Scientist: The target is ribosome-recycling factor from Anaplasmataceae: MISEVKQDAKSRMEKSLSVYLSDIDGIRTGRARTSVLNGIVVETYGGRVKLNTISSVSVSDNKTLMIKVWDSNNIGAIKTAIMNSNLGFGISCEATTIRLTVPDMTQDMRKNLVKLLGKISEDCRVSIRNIRRDIMDRLKVMQDSKEISEDDLRVAGVEIQKITDDIMKKVNDAFTSKEKELLHV

The starting design is a 65-residue minibinder: RTYSPAEIRKIDRRLEKILARFKRPGGATPEQREQFNDYFREQGETNPDPRLRKIYRRLYRRLNQ

This is the structural model for those sequences.
């Protein structure tokens, strides 16, 4: 019972870490990667929808991403969403295809990407803290219903904090590594 | 934001074209189908415009027939 809760905590936090690692891997290093677009949200259809839901994104070459837009009425909203992401792409459009060209990075672009990295990293940390809170609330409910003892709750809390700290270290290590990569080149 | 009846009809037609693509073999990946399924369900529950909620609920049902 407590072991199931601990395994759930670890599984959920590792999922958040995995998504985070994928997102920051997509932050541009001078080469075209589809993952850089994973977080882009487009306002269309009377709502907000992820870019990769309403289009097909592919790599054409090391410097070029191609976006096939399923609904041509979304082209303007998609271009706006990409421009607002401040990722520095050259944007061109022919028919229902948007071509993104990765320019050589300037120092200003590097600084903007580090700001993006910081935001993505903090969102991940918030997600992990929320998971920890949810798990601790679950354990408290179990203690209140006398499924576990007060001592069981205390011991499990220490173990959950250790799992949380291990994941946070991985988030911070990945942040530092990516920050160095973006600023070095 | 308030949509005119014409805007609602246009959104409906545009969403119908997307659903038609899912009916074709190879028209969308399994991941894209799942993403739209989640999107239709969420919008049918939470979209502030009741006309759009009705459209999204209809699309959700058809995607899951």
């Amino acid at each position: 019972m407590i072991s199931e809760v601990k395994q759930d905590a670890k599984s959920r936090m590792e999922k958040s870490l995995s998504v985070y690692l994928s997102d920051i891997d997509g932050i541009r290093t001078g080469r075209a990667r589809t993952s850089v677009l994973n977080g882009i949200v487009v306002e269309t259809y009377g709502g907000r929808v992820k870019l990769n839901t309403i289009s097909s994104v592919s790599v054409s070459d090391n410097k070029t991403l191609m976006i096939k837009v399923w609904d041509s009425n979304n082209i303007g909203a998609i271009k706006t969403a990409i421009m607002n992401s401040n990722l520095g792409f050259g944007i061109s459009c022919e028919a229902t295809t948007i071509r993104l060209t990765v320019p050589d990075m300037t120092q200003d672009m590097r600084k903007n990407l580090v700001k993006l990295l910081g935001k993505i990293s903090e969102d991940c940390r918030v997600s992990i803290r929320n998971i920890r809170r949810d798990i601790m609330d679950r354990l408290k409910v179990m203690q209140d219903s006398k499924e576990i003892s007060e001592d069981d709750l205390r011991v499990a809390g220490v173990e959950i904090q250790k799992i949380t700290d291990d994941i946070m270290k991985k988030v911070n290590d990945a942040f530092t590594s990516k920050e160095k990569e973006l600023l070095h080149v | 934001r308030t949509y005119s009846p014409a805007e609602i009809r246009k959104i409906d037609r545009r969403l119908e074209k997307i659903l038609a693509r899912f009916k074709r073999p190879g028209g969308a990946t399994p991941e894209q189908r799942e993403q739209f399924n989640d999107y239709f369900r969420e919008q049918g529950e939470t979209n502030p415009d009741p006309r759009l909620r009705k459209i999204y609920r209809r699309l959700y049902r058809r995607l899951n027939q």

Where do they meet?

Colleague: Around two target loops, one bearing Y45 and G46, the other W70 and D71, with the target's V49, T53 and I54 also involved. All three binder helices contribute. Every structure and binding outcome here is a computer prediction, not a measurement. Each candidate carries binder mutations and is compared with its parent, the best design so far.

Scientist: What is the expected outcome of F36E?

Colleague: Probably greatly diminished binding. In helix 2, F36 rests against the target's T53, I54 and W70. The candidate has no reliable pose, plausibly because a charge suits that largely nonpolar patch poorly.

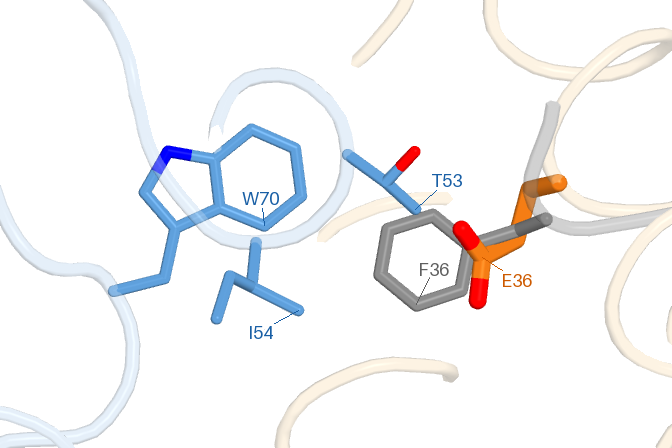
F36E is overlaid on the parent's pose near target T53, I54 and W70, with the old side chain gray, the new one orange and target residues blue. Here and below, any dashes link polar atoms that lie close in one sampled model; the text follows the consensus of the predictions, so the two can differ.

Scientist: Is combining Y3R, I11W and R14S favourable?

Colleague: No, it is predicted to be strongly unfavourable. The binder's loop residue Y3 touches target G46, while I11 and R14 in helix 1 meet target Y45. R14 also makes polar contacts. The candidate cannot be placed confidently, and the three effects cannot be separated.

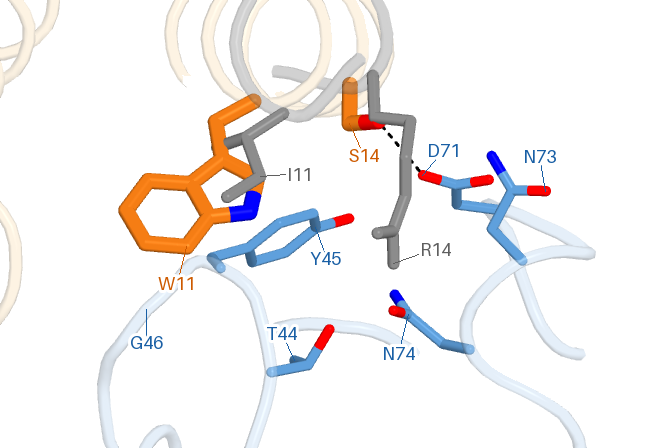
R14S and I11W are shown with target T44, Y45, G46, D71, N73 and N74.

Scientist: Is binding preserved with I11E?

Colleague: No, predicted binding is sharply reduced, with no dependable pose. I11 lies against target Y45, and glutamate is presumably a poor substitute for a hydrocarbon beside that ring.

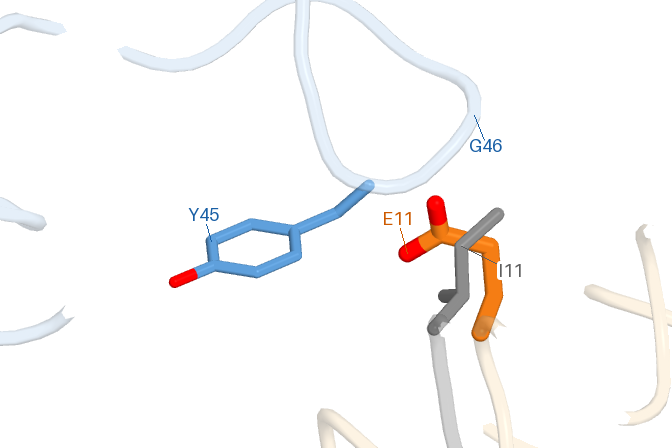
I11E is shown with target Y45 and G46.

Scientist: Would you keep R14V or drop it?

Colleague: Drop it; modelled binding suffers badly. R14 hydrogen-bonds to the target's T44 and N74, contacts its Y45 and N73, and forms a salt bridge with its D71. Valine's contacts are uncertain, but a short, branched, nonpolar side chain probably replaces little of that.

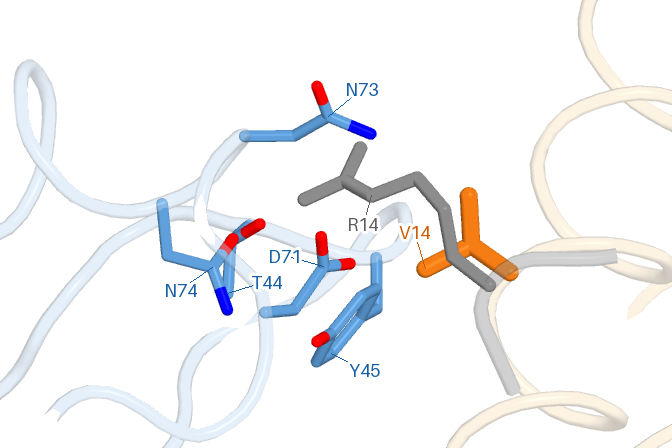
R14V is shown with target T44, Y45, D71, N73 and N74.

Scientist: Does binding rise after R14P?

Colleague: No, it is expected to fall steeply, and no trustworthy pose emerges. Proline removes the same arginine side chain and, lacking a backbone amide hydrogen, may also disrupt helix 1.

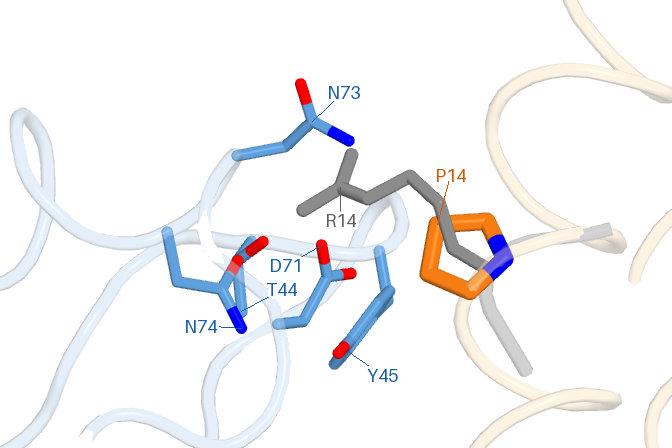
R14P is overlaid on the parent's pose near target T44, Y45, D71, N73 and N74.

Scientist: Would an L52M candidate lose grip on the target?

Colleague: Yes, its predicted grip loosens. L52 in helix 3 sits against target G46. Methionine is also hydrophobic but more flexible, so it may fit that loop less snugly, though there is no firm pose to confirm this.

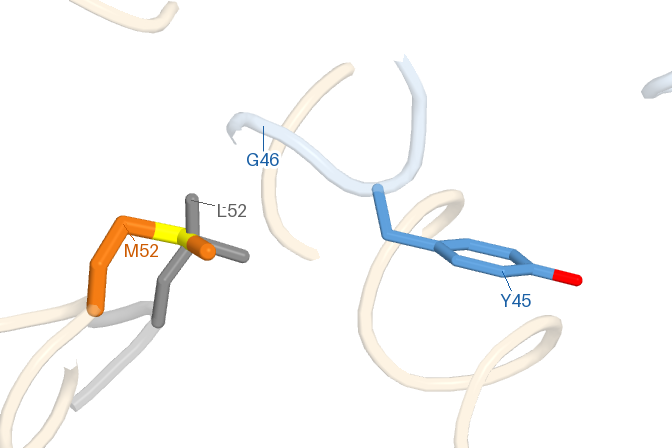
L52M is shown with target Y45 and G46.

Scientist: What should we expect from I18Y?

Colleague: Essentially unchanged binding is predicted, so the parent stays. I18 in helix 1 only grazes target Y45, whereas tyrosine reaches target I54 and W70. However, the binder's Q32 and F36 lose contact with W70, so gains and losses may cancel.

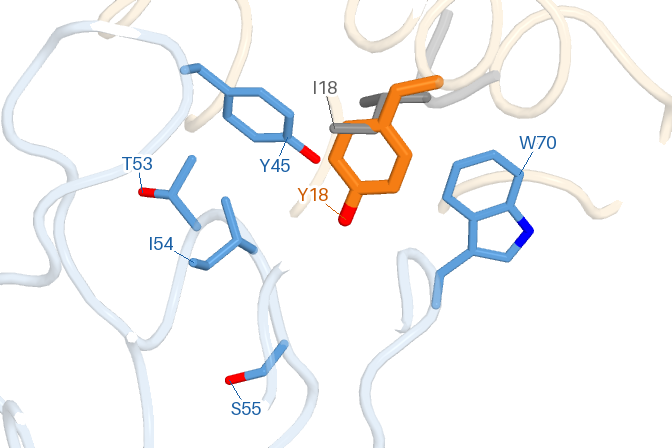
I18Y is shown with target Y45, T53, I54, S55 and W70.

Scientist: Could you say whether I11L is favourable?

Colleague: It is computed to be unfavourable, with no convincing pose. Leucine keeps isoleucine's size and hydrophobicity but branches differently, suggesting that shape also matters against target Y45.

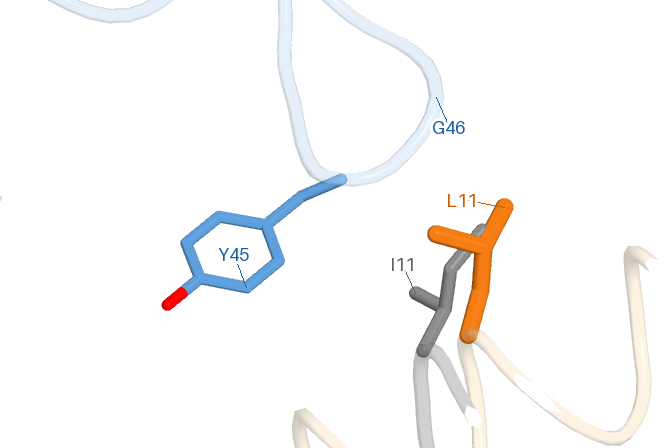
I11L is shown with target Y45 and G46.

Scientist: Does binding hold up with Y3M, R14L and F22L together?

Colleague: No, it is reduced in the prediction. These replace Y3 at target G46, R14 with its polar network, and F22, a helix 1 residue that just brushes target W70. The new contacts are unresolved, and no single mutation can be blamed.

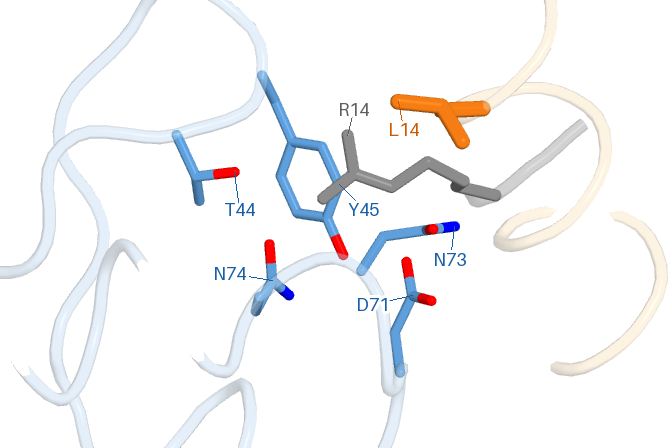
R14L is shown with target T44, Y45, D71, N73 and N74.

Scientist: Keep or drop R14Q?

Colleague: Either way; predicted binding hardly shifts, and the parent retains arginine. Glutamine still lies against target Y45 but loses the hydrogen bonds and salt bridge. Those therefore seem dispensable, and a long, polar, helix-friendly side chain may be enough.

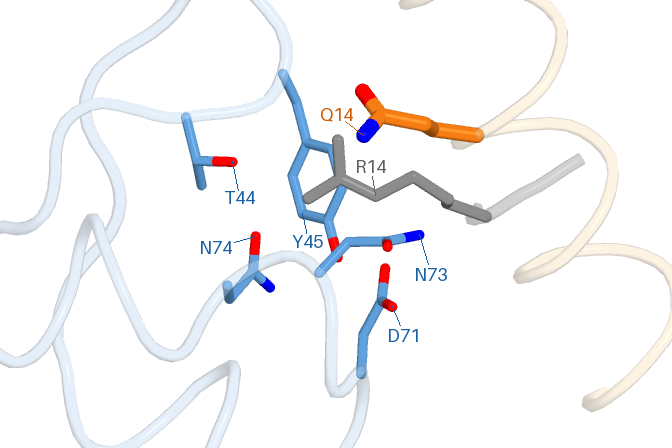
R14Q is shown with target T44, Y45, D71, N73 and N74.

Scientist: Does binding rise with F22L alone?

Colleague: Yes, predicted binding rises, and this candidate becomes the parent. Leucine settles against target W70, which phenylalanine only skims, and the binder's loop residue A28 joins it. The smaller side chain may let this region close around the tryptophan, a benefit hidden in the earlier triple mutation.

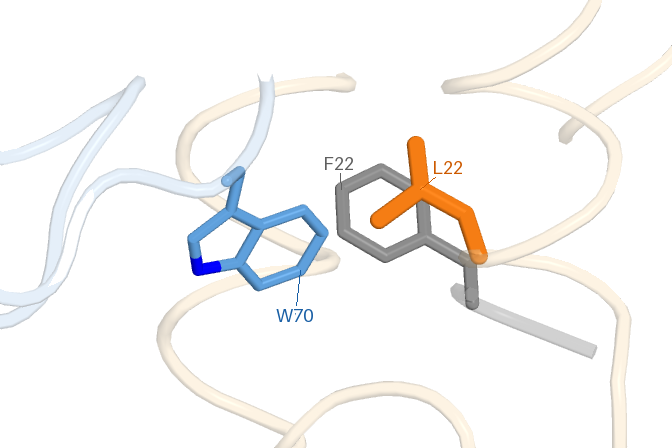
F22L is shown with target W70.

Scientist: Would R21I loosen the grip?

Colleague: Yes, the modelled grip loosens. Both arginine and isoleucine at this helix 1 position touch target W70, so the contacts don't explain the loss.

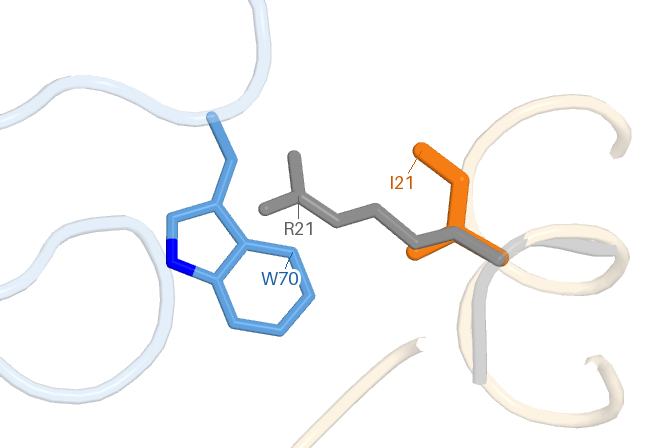
R21I is shown with target W70.

Scientist: What is the expected outcome of R21E, L52E and Y56F?

Colleague: Probably much weaker binding, with no credible pose. Glutamates replace the residues meeting target W70 and G46, and Y56 in helix 3 loses its hydroxyl, the likely source of its hydrogen bond to the target's Y45 backbone. Any of these could contribute.

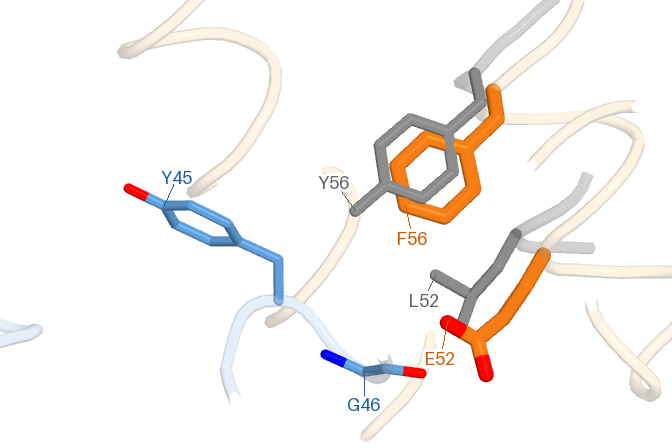
L52E and Y56F are shown with target Y45 and G46.

Scientist: Are P5D, Y39M and T46E favourable together?

Colleague: Yes, the prediction is favourable, and all three join F22L in the parent. In helix 2, Y39 contacts target R48 and V49, while methionine contacts V49 and T53, perhaps following that surface more easily. Binder positions 5 and 46, in helices 1 and 2, make no lasting target contact before or after.

Elsewhere, binder I18 gains contact with target Y45 and D71, and binder R21 hydrogen-bonds to the target's W70 backbone. The binder's A28, Q32 and F36 lose contacts with target W70, S56 and I54, respectively. No one mutation can take the credit.

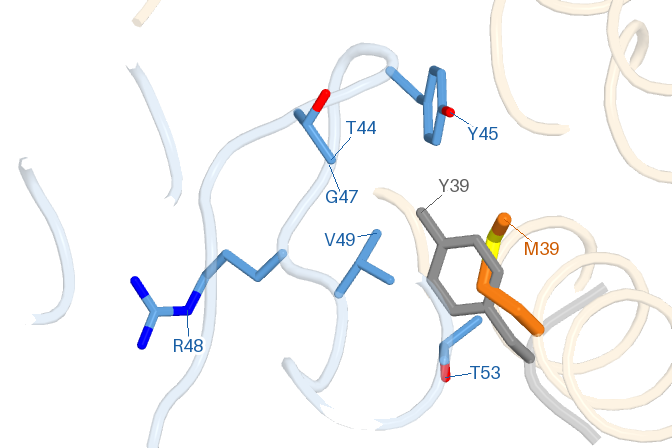
Y39M is shown with target T44, Y45, G47, R48, V49 and T53.

Scientist: Is binding preserved with I18V?

Colleague: Preserved and improved in the prediction, making this the parent. Valine keeps isoleucine's contacts with target Y45 and W70 but no longer reaches D71. Binder A28 and F36 regain target W70 and I54, respectively, and the binder's G27 backbone hydrogen-bonds to W70. Trimming one carbon may let these neighbours settle closer.

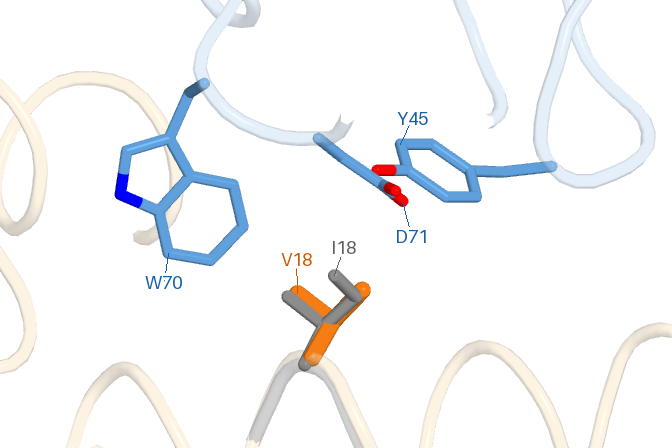
I18V is shown with target Y45, W70 and D71.

Scientist: Would you keep a candidate with V18A, F36L and E42D?

Colleague: Drop it; predicted binding suffers greatly. Alanine scarcely reaches target Y45 and loses W70, while leucine keeps target T53 but loses I54 and W70. Binder G27 and A28 also let go of W70. Position 42 in helix 2 has no stable target contact either way. Lost packing around the tryptophan is a plausible cause, though the mutations aren't isolated.

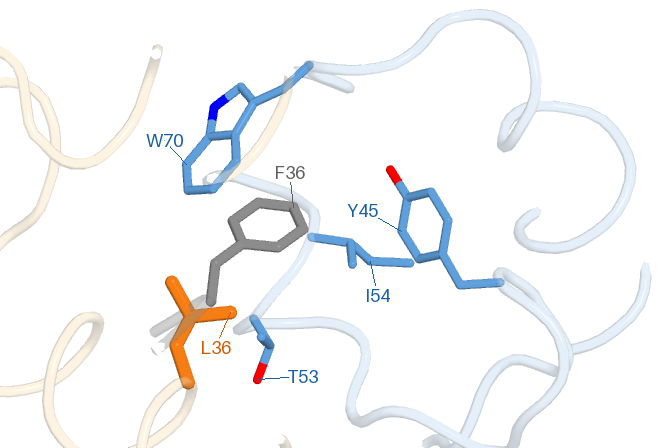
F36L is shown with target Y45, T53, I54 and W70.

Scientist: Which candidate ranks highest overall?

Colleague: The one carrying P5D, I18V, F22L, Y39M and T46E. It is predicted to bind far better than the start, with a confidently modelled interface: RTYSDAEIRKIDRRLEKVLARLKRPGGATPEQREQFNDMFREQGEENPDPRLRKIYRRLYRRLNQ

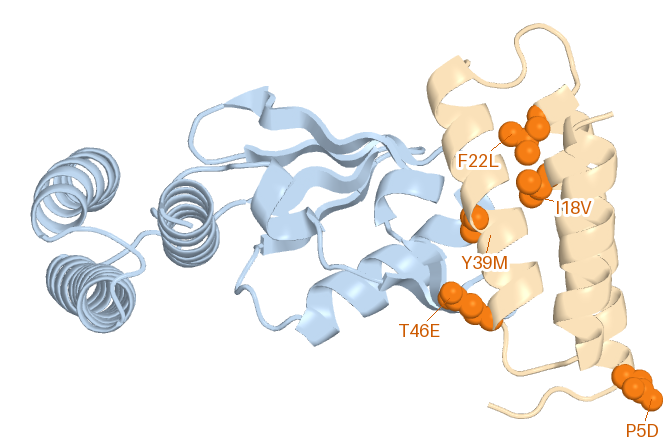
The final complex shows the target in pale blue and the binder in pale orange, with side chains that differ from the start as orange spheres.

Scientist: What does this target want from a binder?

Colleague: The predictions favor closely fitted hydrophobic packing around its Y45 and W70. At the target's Y45 and G46 loop, they prefer binder I11 and L52 even to similar side chains, alongside contacts from binder Y3 and L15 and hydrogen bonds from N47 and Y56 to the loop's backbone. Binder position 14 suits a long polar residue, arginine or glutamine.

Around target W70, they favor the binder's aromatic F36, modest aliphatic V18 and L22, and R21, which both packs and hydrogen-bonds. Binder M39 covers target V49 and T53, though its support comes only from a combined change.

They argue against glutamate at binder positions 11 and 36, valine or proline at 14, isoleucine at 21, and probably shrinking V18 and F36 together.